# A nanobody interface with a bacterial peptidase M15B domain-containing protein

The starting design was a 125-residue nanobody modelled with its CDR2 and CDR3 loops against a loop-rich surface of a bacterial peptidase M15B domain-containing protein. All structures and binding outcomes described here were computed, and none was measured.

Target sequence: MAADLKPLVPEFRKKVEALIANCAKRGIEMRPNEALRDPWRQARLWRQSSAIQEIAVAVEKLQSEGAPYLAGILTAVGPQHGPHVTNSLPGFSWHQWGEACDCFWVVDGHAEWSTTKKINGQNGYQVYAAEAGQLGLDAGGLWSKFKDWPHVQFQTAASPRKLFSVAQIDAKMKERWGTTPPKD

Starting nanobody: DVQLVESGGGLVQPGGSLRLSCAASGRTFEDYAYGWFRQAPGKEREFVVAINPDGSTRDAVSLEGRFTISRDNAKNTVYLQINSLRPEDTAVYYCASGAMYSPSDLTFYPGAVYWGQGTLVTVSS

In silico complex, binder last:
């Protein structure tokens, strides 16, 4: 099922909706895989396979750098099990800010992951990246070194840390997300 | 059913080089991303390097470019070239595969992620 775009920053949401529609006009179905990701979910993903000592070090580092809110989230989510799926701490991905969205290409009702296969003369990720660029979005498929074809973001900065201190990130995440985790 | 089999580990001297191989089966090789991770004794598994289907690569900055991933689509094999080996590179090295690798999040996009059983590299004088 497609991810919900409603929680995205309004100007970014409008551009993502236009992007999907523009792709559809070219016969390319792009479906949101992930848009907004709350910091508790980010923390759970980060803690999968993390050792207790590694978690304690990350908590202490966040506290010492002025991020007690995010440190508290990392502690509160408790032990997790599963494969390691992310190195990003909670709050440090544009997905927690409502300023990133990942879409995948759908062919015959199934996700298609090829960035080079042509169907009706087109590759969906190549169309998607070009259309995103025309809308003024930073499209991961157009990055010069490390392409991230499903990813589009509102800011050209690679991460929130490029624009904000750790303490500023903590404050903004507390303001946006409060103390109650969203229901999964 | 996807299988990943690493090989090429062993004992090497500091300053040496080693090439690890990851043979993949059970899927269309060129359509997927591959990565190398490692786990040193008493430490968490960490990202080393990944390659997407389009050939773009991402490596861990802390490894100072000493680790290079490549792929041979004709042999369904992914390689890890390790140069200027140091004792702290001693670890079990794991091959992994997923639908696509995200350099933004240093992880695979959702979908089945498969892991090999690992190959041990020991760097000792």
């Amino acid at each position: 099922m497609a991810a919900d775009l409603k929680p995205l920053v309004p100007e970014f949401r409008k551009k993502v909706e236009a992007l999907i529609a523009n792709c559809a006009k070219r016969g390319i179905e792009m479906r949101p895989n992930e848009a907004l990701r709350d910091p508790w979910r980010q923390a759970r993903l980060w803690r999968q396979s993390s050792a207790i000592q590694e978690i304690a070090v990350a908590v202490e580092k966040l506290q010492s750098e002025g991020a007690p809110y995010l440190a508290g989230i990392l502690t509160a989510v408790g032990p997790q099990h599963g494969p390691h799926v992310t190195n990003s701490l909670p709050g440090f991905s544009w997905h927690q800010w409502g300023e990133a969205c990942d879409c995948f290409w759908v062919v015959d009702g199934h996700a298609e992951w090829s960035t080079t296969k042509k169907i009706n003369g087109q590759n969906g990720y190549q169309v998607y990246a070009a259309e995103a660029g025309q809308l003024g979005l930073d499209a991961g498929g157009l990055w010069s070194k490390f392409k991230d074809w499903p990813h589009v973001q509102f800011q050209t900065a690679a991460s929130p840390r490029k624009l904000f201190s750790v303490a500023q990130i903590d404050a903004k995440m507390k303001e946006r997300w409060g103390t109650t985790p969203p229901k999964d | 059913d996807v299988q990943l089999v690493e090989s090429g580990g062993g004992l090497v001297q500091p300053g040496g080089s080693l090439r690890l191989s990851c043979a993949a089966s059970g899927r269309t090789f060129e359509d997927y991303a591959y990565g190398w991770f490692r786990q040193a004794p008493g430490k968490e598994r960490e990202f080393v390097v990944a390659i997407n289907p389009d050939g773009s690569t991402r490596d861990a900055v802390s490894l100072e470019g000493r680790f290079t991933i490549s792929r041979d689509n004709a042999k369904n094999t992914v390689y890890l070239q390790i140069n200027s080996l140091r004792p702290e590179d001693t670890a079990v090295y794991y091959c992994a595969s997923g639908a696509m690798y995200s350099p933004s999040d240093l992880t695979f996009y959702p979908g089945a992620v498969y892991w090999g059983q690992g190959t041990l590299v020991t760097v000792s004088s």

Numbering runs sequentially along each chain and follows no antibody scheme. In CDR2, N52 hydrogen-bonded to the backbone of target K147, D54 hydrogen-bonded to target W149, and R58 rested on target F146. In CDR3, A99 and M100 lay against target W113, while S102, S104 and Y109 hydrogen-bonded to target D148. Each variant was made from the best design at that point, called the parent sequence, and compared with it.

## CDR2 beside target F146

R58L was predicted to give an improved binder and was carried forward. Both arginine and leucine packed against target F146, so the contacts alone did not explain the gain. A compact hydrocarbon side chain may have suited the phenyl ring better than a long, charged one.

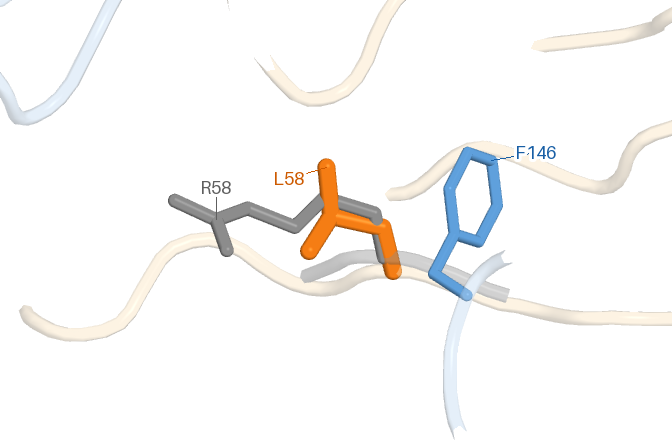
R58L beside target F146, with the old binder laid onto the new pose, the old side chain in gray, the new one in orange and the target residue in blue. In every panel, a dashed line is a polar contact in that particular model; a bond that most other predictions lack is treated as absent in the text.

## CDR3 beside target W113 and D148

D31E with Y109E produced far looser predicted binding than the parent sequence. Binder D31 had only grazed target S114 and T116, whereas Y109 had packed against target D102, W113, D148 and P150 and hydrogen-bonded to D148. The variant could not be placed reliably. A glutamate near two aspartates would probably be repelled, although the two swaps were not tested separately.

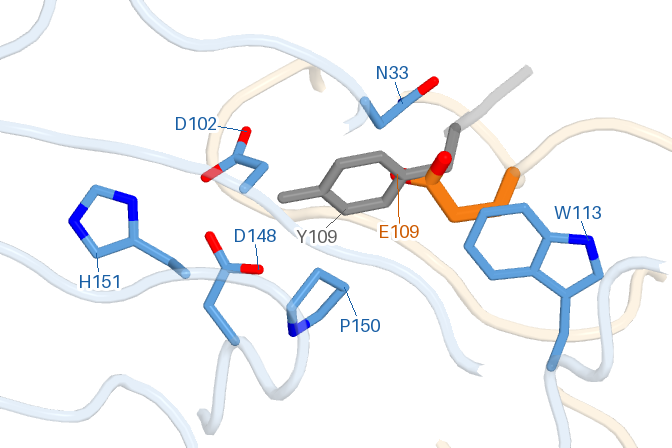
Y109E with target D102, W113, D148 and P150.

Y109W counted as a large loss for predicted binding. No dependable pose emerged to show what replaced the tyrosine contacts. Because tryptophan is also aromatic and can donate a hydrogen bond, this single swap suggested that the size of the ring or the placement of its polar group mattered.

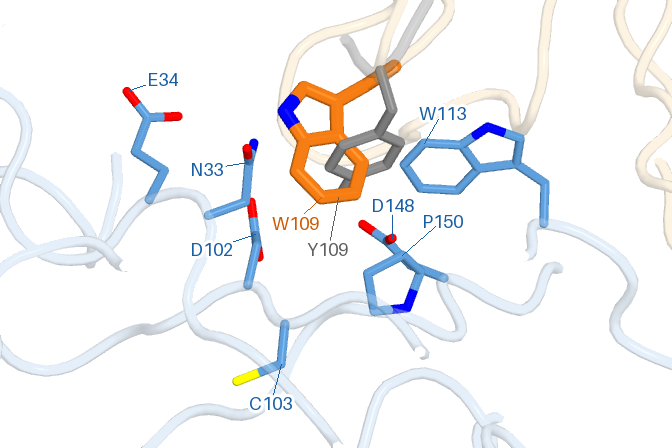
Y109W with target E34, D102, W113, D148 and P150.

A50L with Y109V was assessed as highly detrimental to modelled binding. Binder A50 had made only glancing contact with target F146, and the new pose was uncertain. Valine lacks both the ring that lay against target W113 and P150 and a hydroxyl for target D148, but added bulk at binder position 50 could also have contributed.

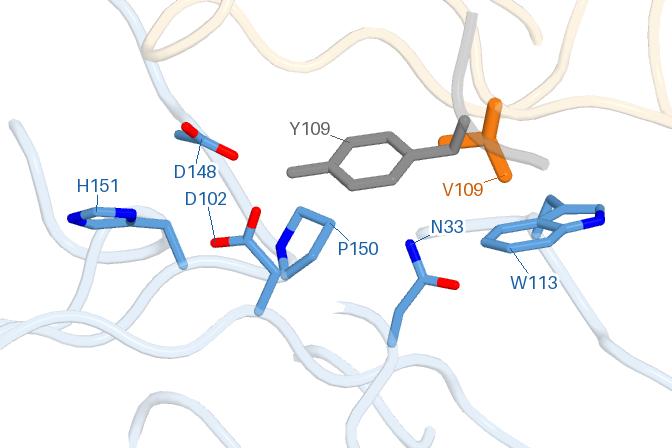
Y109V with target D102, W113, D148 and P150.

With Y109R and P110E in place, the nanobody was expected to bind far more loosely. Binder P110 had rested on target N33, and neither new side chain could be located with confidence. Arginine might seem a match for the target aspartates, but any attraction evidently did not offset exchanging both a tyrosine and a loop-stiffening proline.

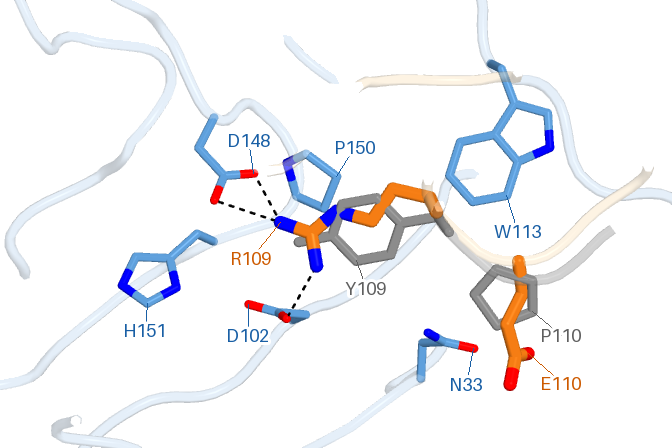
Y109R and P110E with target N33, D102, W113 and D148.

## CDR3 beside target R37 and V85

D105G gave a severely impaired binder in the prediction, with no reliable pose. In the parent sequence, D105 formed a salt bridge with target R37 while lying near the like charges of target E34 and D102. Losing the bridge, or making the loop more flexible, probably outweighed any relief from repulsion.

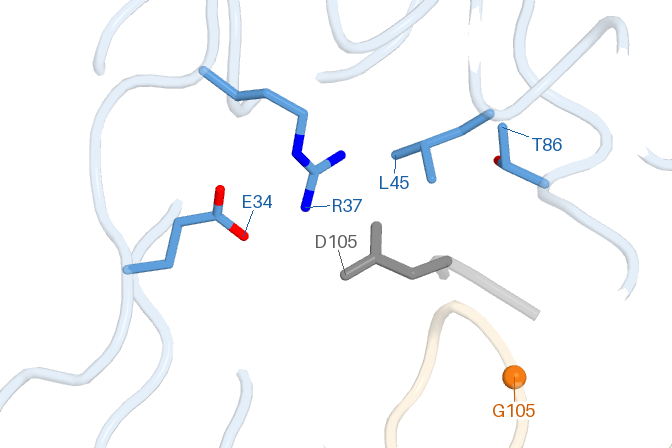
D105G laid onto the earlier design's pose, with target E34, R37, L45 and T86.

T107M produced about the same predicted binding as the parent sequence and was not kept. Threonine had no consistent target contact, whereas the longer methionine reached target V85. This added hydrophobic contact brought no evident benefit.

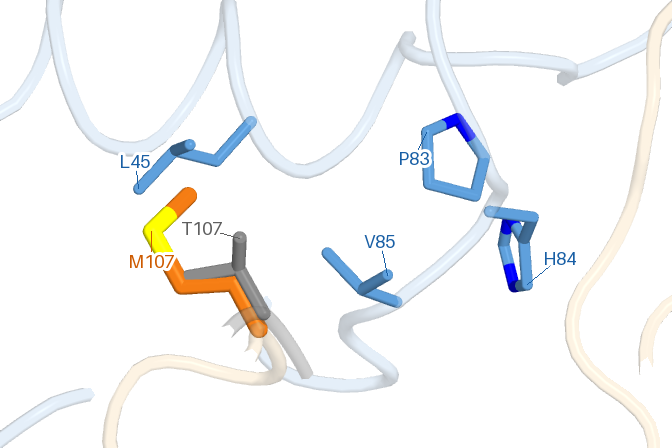
T107M with target L45, P83, H84 and V85.

## CDR2 and CDR3 along target F146 to D148

S56V was judged neutral for predicted binding, so serine stayed. Both side chains lay against target F146, and making this small contact more hydrophobic apparently added little.

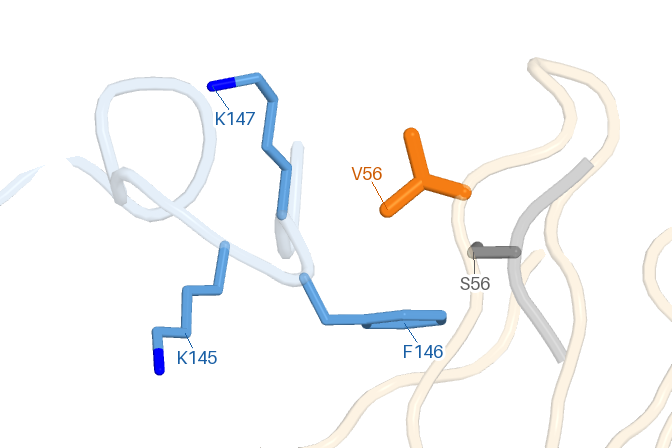
S56V with target K145, F146 and K147.

N52Q with P103S was computed to be beneficial, and both swaps joined R58L in the parent sequence. Binder N52 had by then only packed against target F146; glutamine kept that contact and hydrogen-bonded to the backbone of target K147. Binder S103 preserved the proline's packing against target F146 and D148 and added hydrogen bonds to D148 through both backbone and side chain. Elsewhere, binder D54 gained packing against target K147, and binder S56 a hydrogen bond to its backbone.

Serine offers a backbone NH and a hydroxyl, both absent from proline and both suited to a carboxylate. This was a plausible source of the gain, but neither swap could be credited alone.

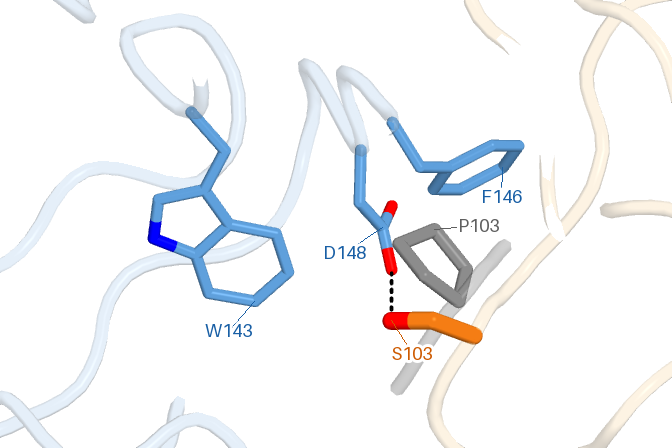
P103S with target W143, F146 and D148, the old binder laid onto the new pose.

## CDR3 and the target's charged residues

Once Y109D was introduced into this parent sequence, predicted binding became far weaker. The tyrosine had still packed against target D102, W113, D148 and P150 and hydrogen-bonded to D148, while the variant had no trustworthy pose. Aspartate probably both underfilled the site and brought negative charge to acidic neighbours.

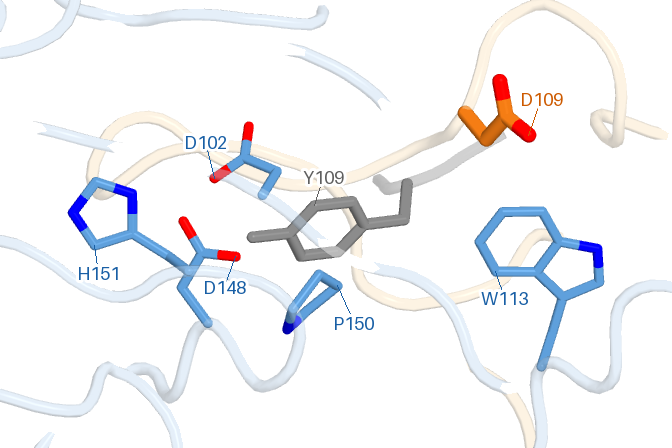
Y109D with target D102, W113, D148, P150 and H151.

Y109N was predicted to yield a greatly impaired binder, again without a dependable pose. Asparagine is neutral and can form hydrogen bonds, so charge repulsion could not explain every loss at this position. The results together pointed to a need for tyrosine's particular shape and reach.

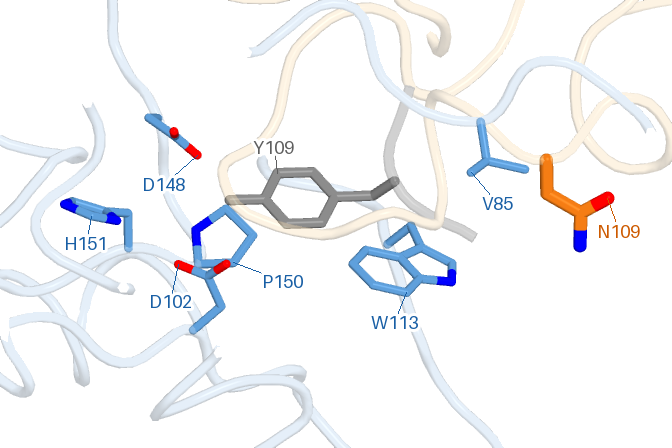
Y109N laid onto the earlier design's pose, with target D102, W113, D148 and P150.

D105G, made in the updated parent sequence, produced far looser modelled binding and an uncertain pose. Here the aspartate had paired with target R37 while its backbone hydrogen-bonded to target T86 and the backbone of target N87. Glycine could in principle keep those backbone bonds, which implicated the lost side chain or the added flexibility.

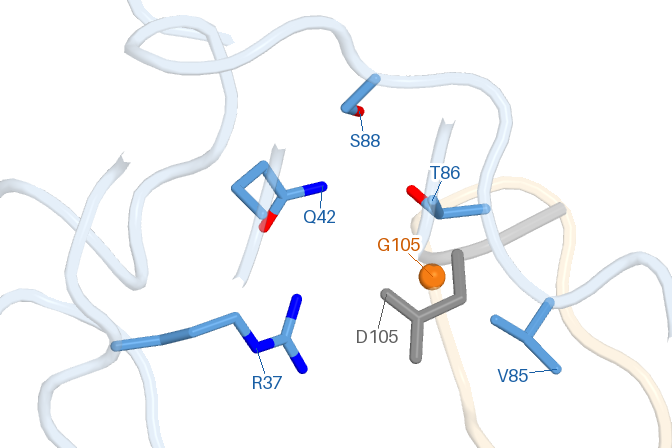
D105G with target R37, Q42, V85, T86 and S88.

## CDR2 beside target W113

P53N counted as a large gain for predicted binding and entered the parent sequence. Proline had only brushed target T115, whereas asparagine hydrogen-bonded to the backbone of target W113. Binder D105 also gained packing and a side-chain hydrogen bond with target T86, while binder M100 lost its packing against target T115. The amide probably supplied a partner for an available backbone group, though the adjustments in CDR3 may have helped too.

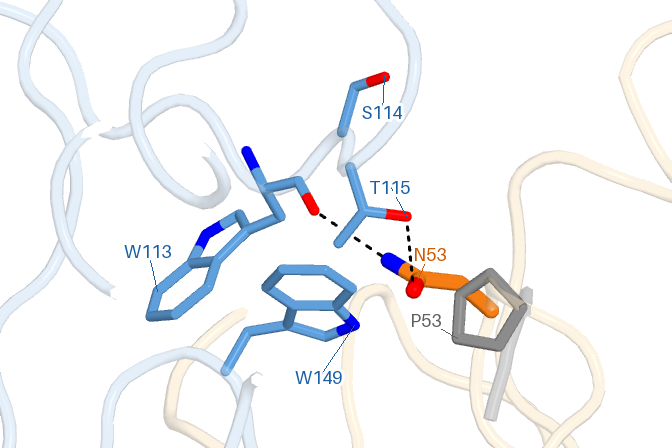
P53N with target W113, S114, T115 and W149.

## Contacts around target N87 and W149

L106F was assessed as detrimental to predicted binding. The leucine's backbone had hydrogen-bonded to target N87; phenylalanine instead lay against target V85. Also lost were the backbone-to-backbone bond between binder T57 and target K145, the packing of binder S103 against target D148, and the bond from the binder S104 backbone to target S88. The larger ring may have shifted the binder enough to disturb both loops.

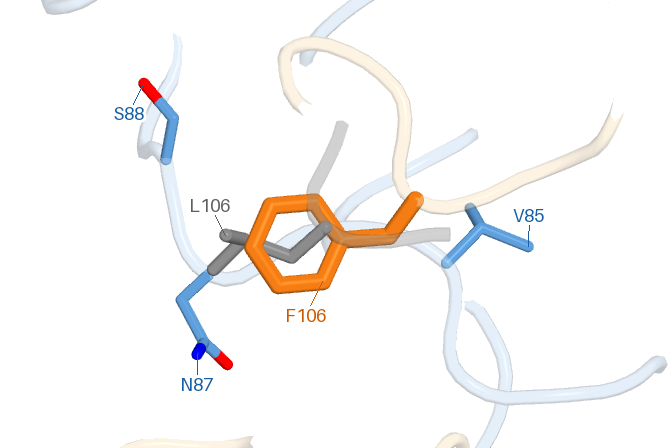
L106F with target V85, N87 and S88.

With D54S and L106V in place, the nanobody was expected to bind far more loosely than the parent sequence. Binder D54 had packed against target K147 and hydrogen-bonded to target W149, but serine only skimmed these residues and target T115. Binder V106 kept the backbone bond to target N87. Binder M100 regained contact with target T115, while binder T57 lost its bond to target K145. The missing aspartate contacts offered one explanation, but the T57 bond had also disappeared with L106F, so either swap could have contributed.

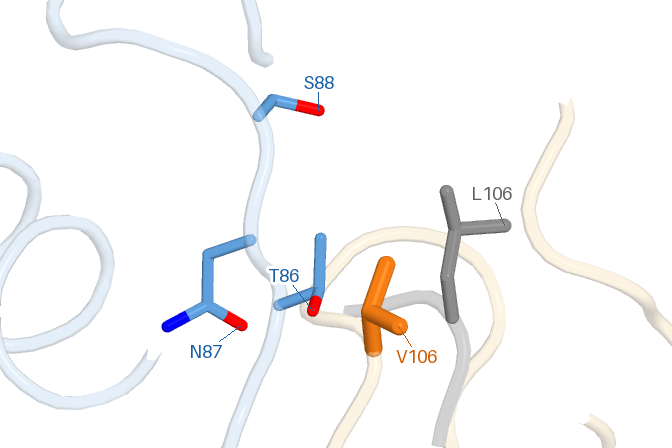
L106V with target T86, N87 and S88.

## The interface as a whole

The best design carried R58L, N52Q, P103S and P53N. It was predicted to bind far better than the starting nanobody, and its interface was modelled with confidence.

Final nanobody: DVQLVESGGGLVQPGGSLRLSCAASGRTFEDYAYGWFRQAPGKEREFVVAIQNDGSTLDAVSLEGRFTISRDNAKNTVYLQINSLRPEDTAVYYCASGAMYSSSDLTFYPGAVYWGQGTLVTVSS

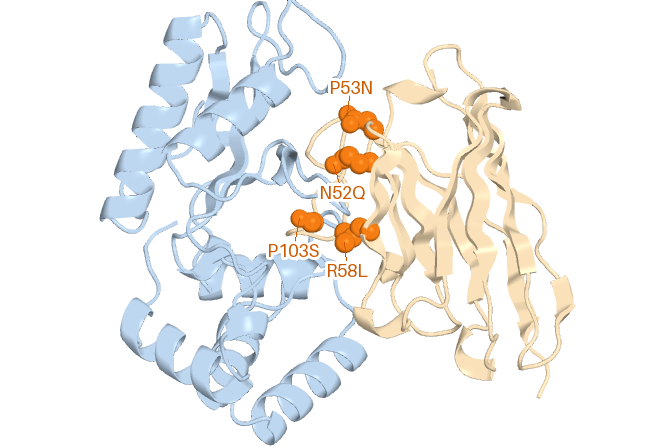
The final complex, with the target in pale blue, the binder in pale orange and the side chains that differ from the start as orange spheres.

In CDR3, the predictions favored tyrosine at 109, fitted against target D102, W113, D148 and P150, and aspartate at 105, paired with target R37. Binder M100 supplied hydrophobic packing against target W113, Y125, W149 and P150, although it was never varied. In CDR2, they favored leucine at 58 against target F146 and asparagine at 53 for the backbone of target W113. Binder Q52 and S103 were favored as a pair, offering hydrogen bonds to the target K147 backbone and D148.

The predictions also supported keeping leucine at 106 and, less directly, aspartate at 54, while extra hydrophobicity at 56 or 107 made little difference. They argued against replacing the tyrosine at 109, even with another aromatic such as tryptophan, against glycine at 105, and against bulk at 106 that traded hydrogen bonds for new packing.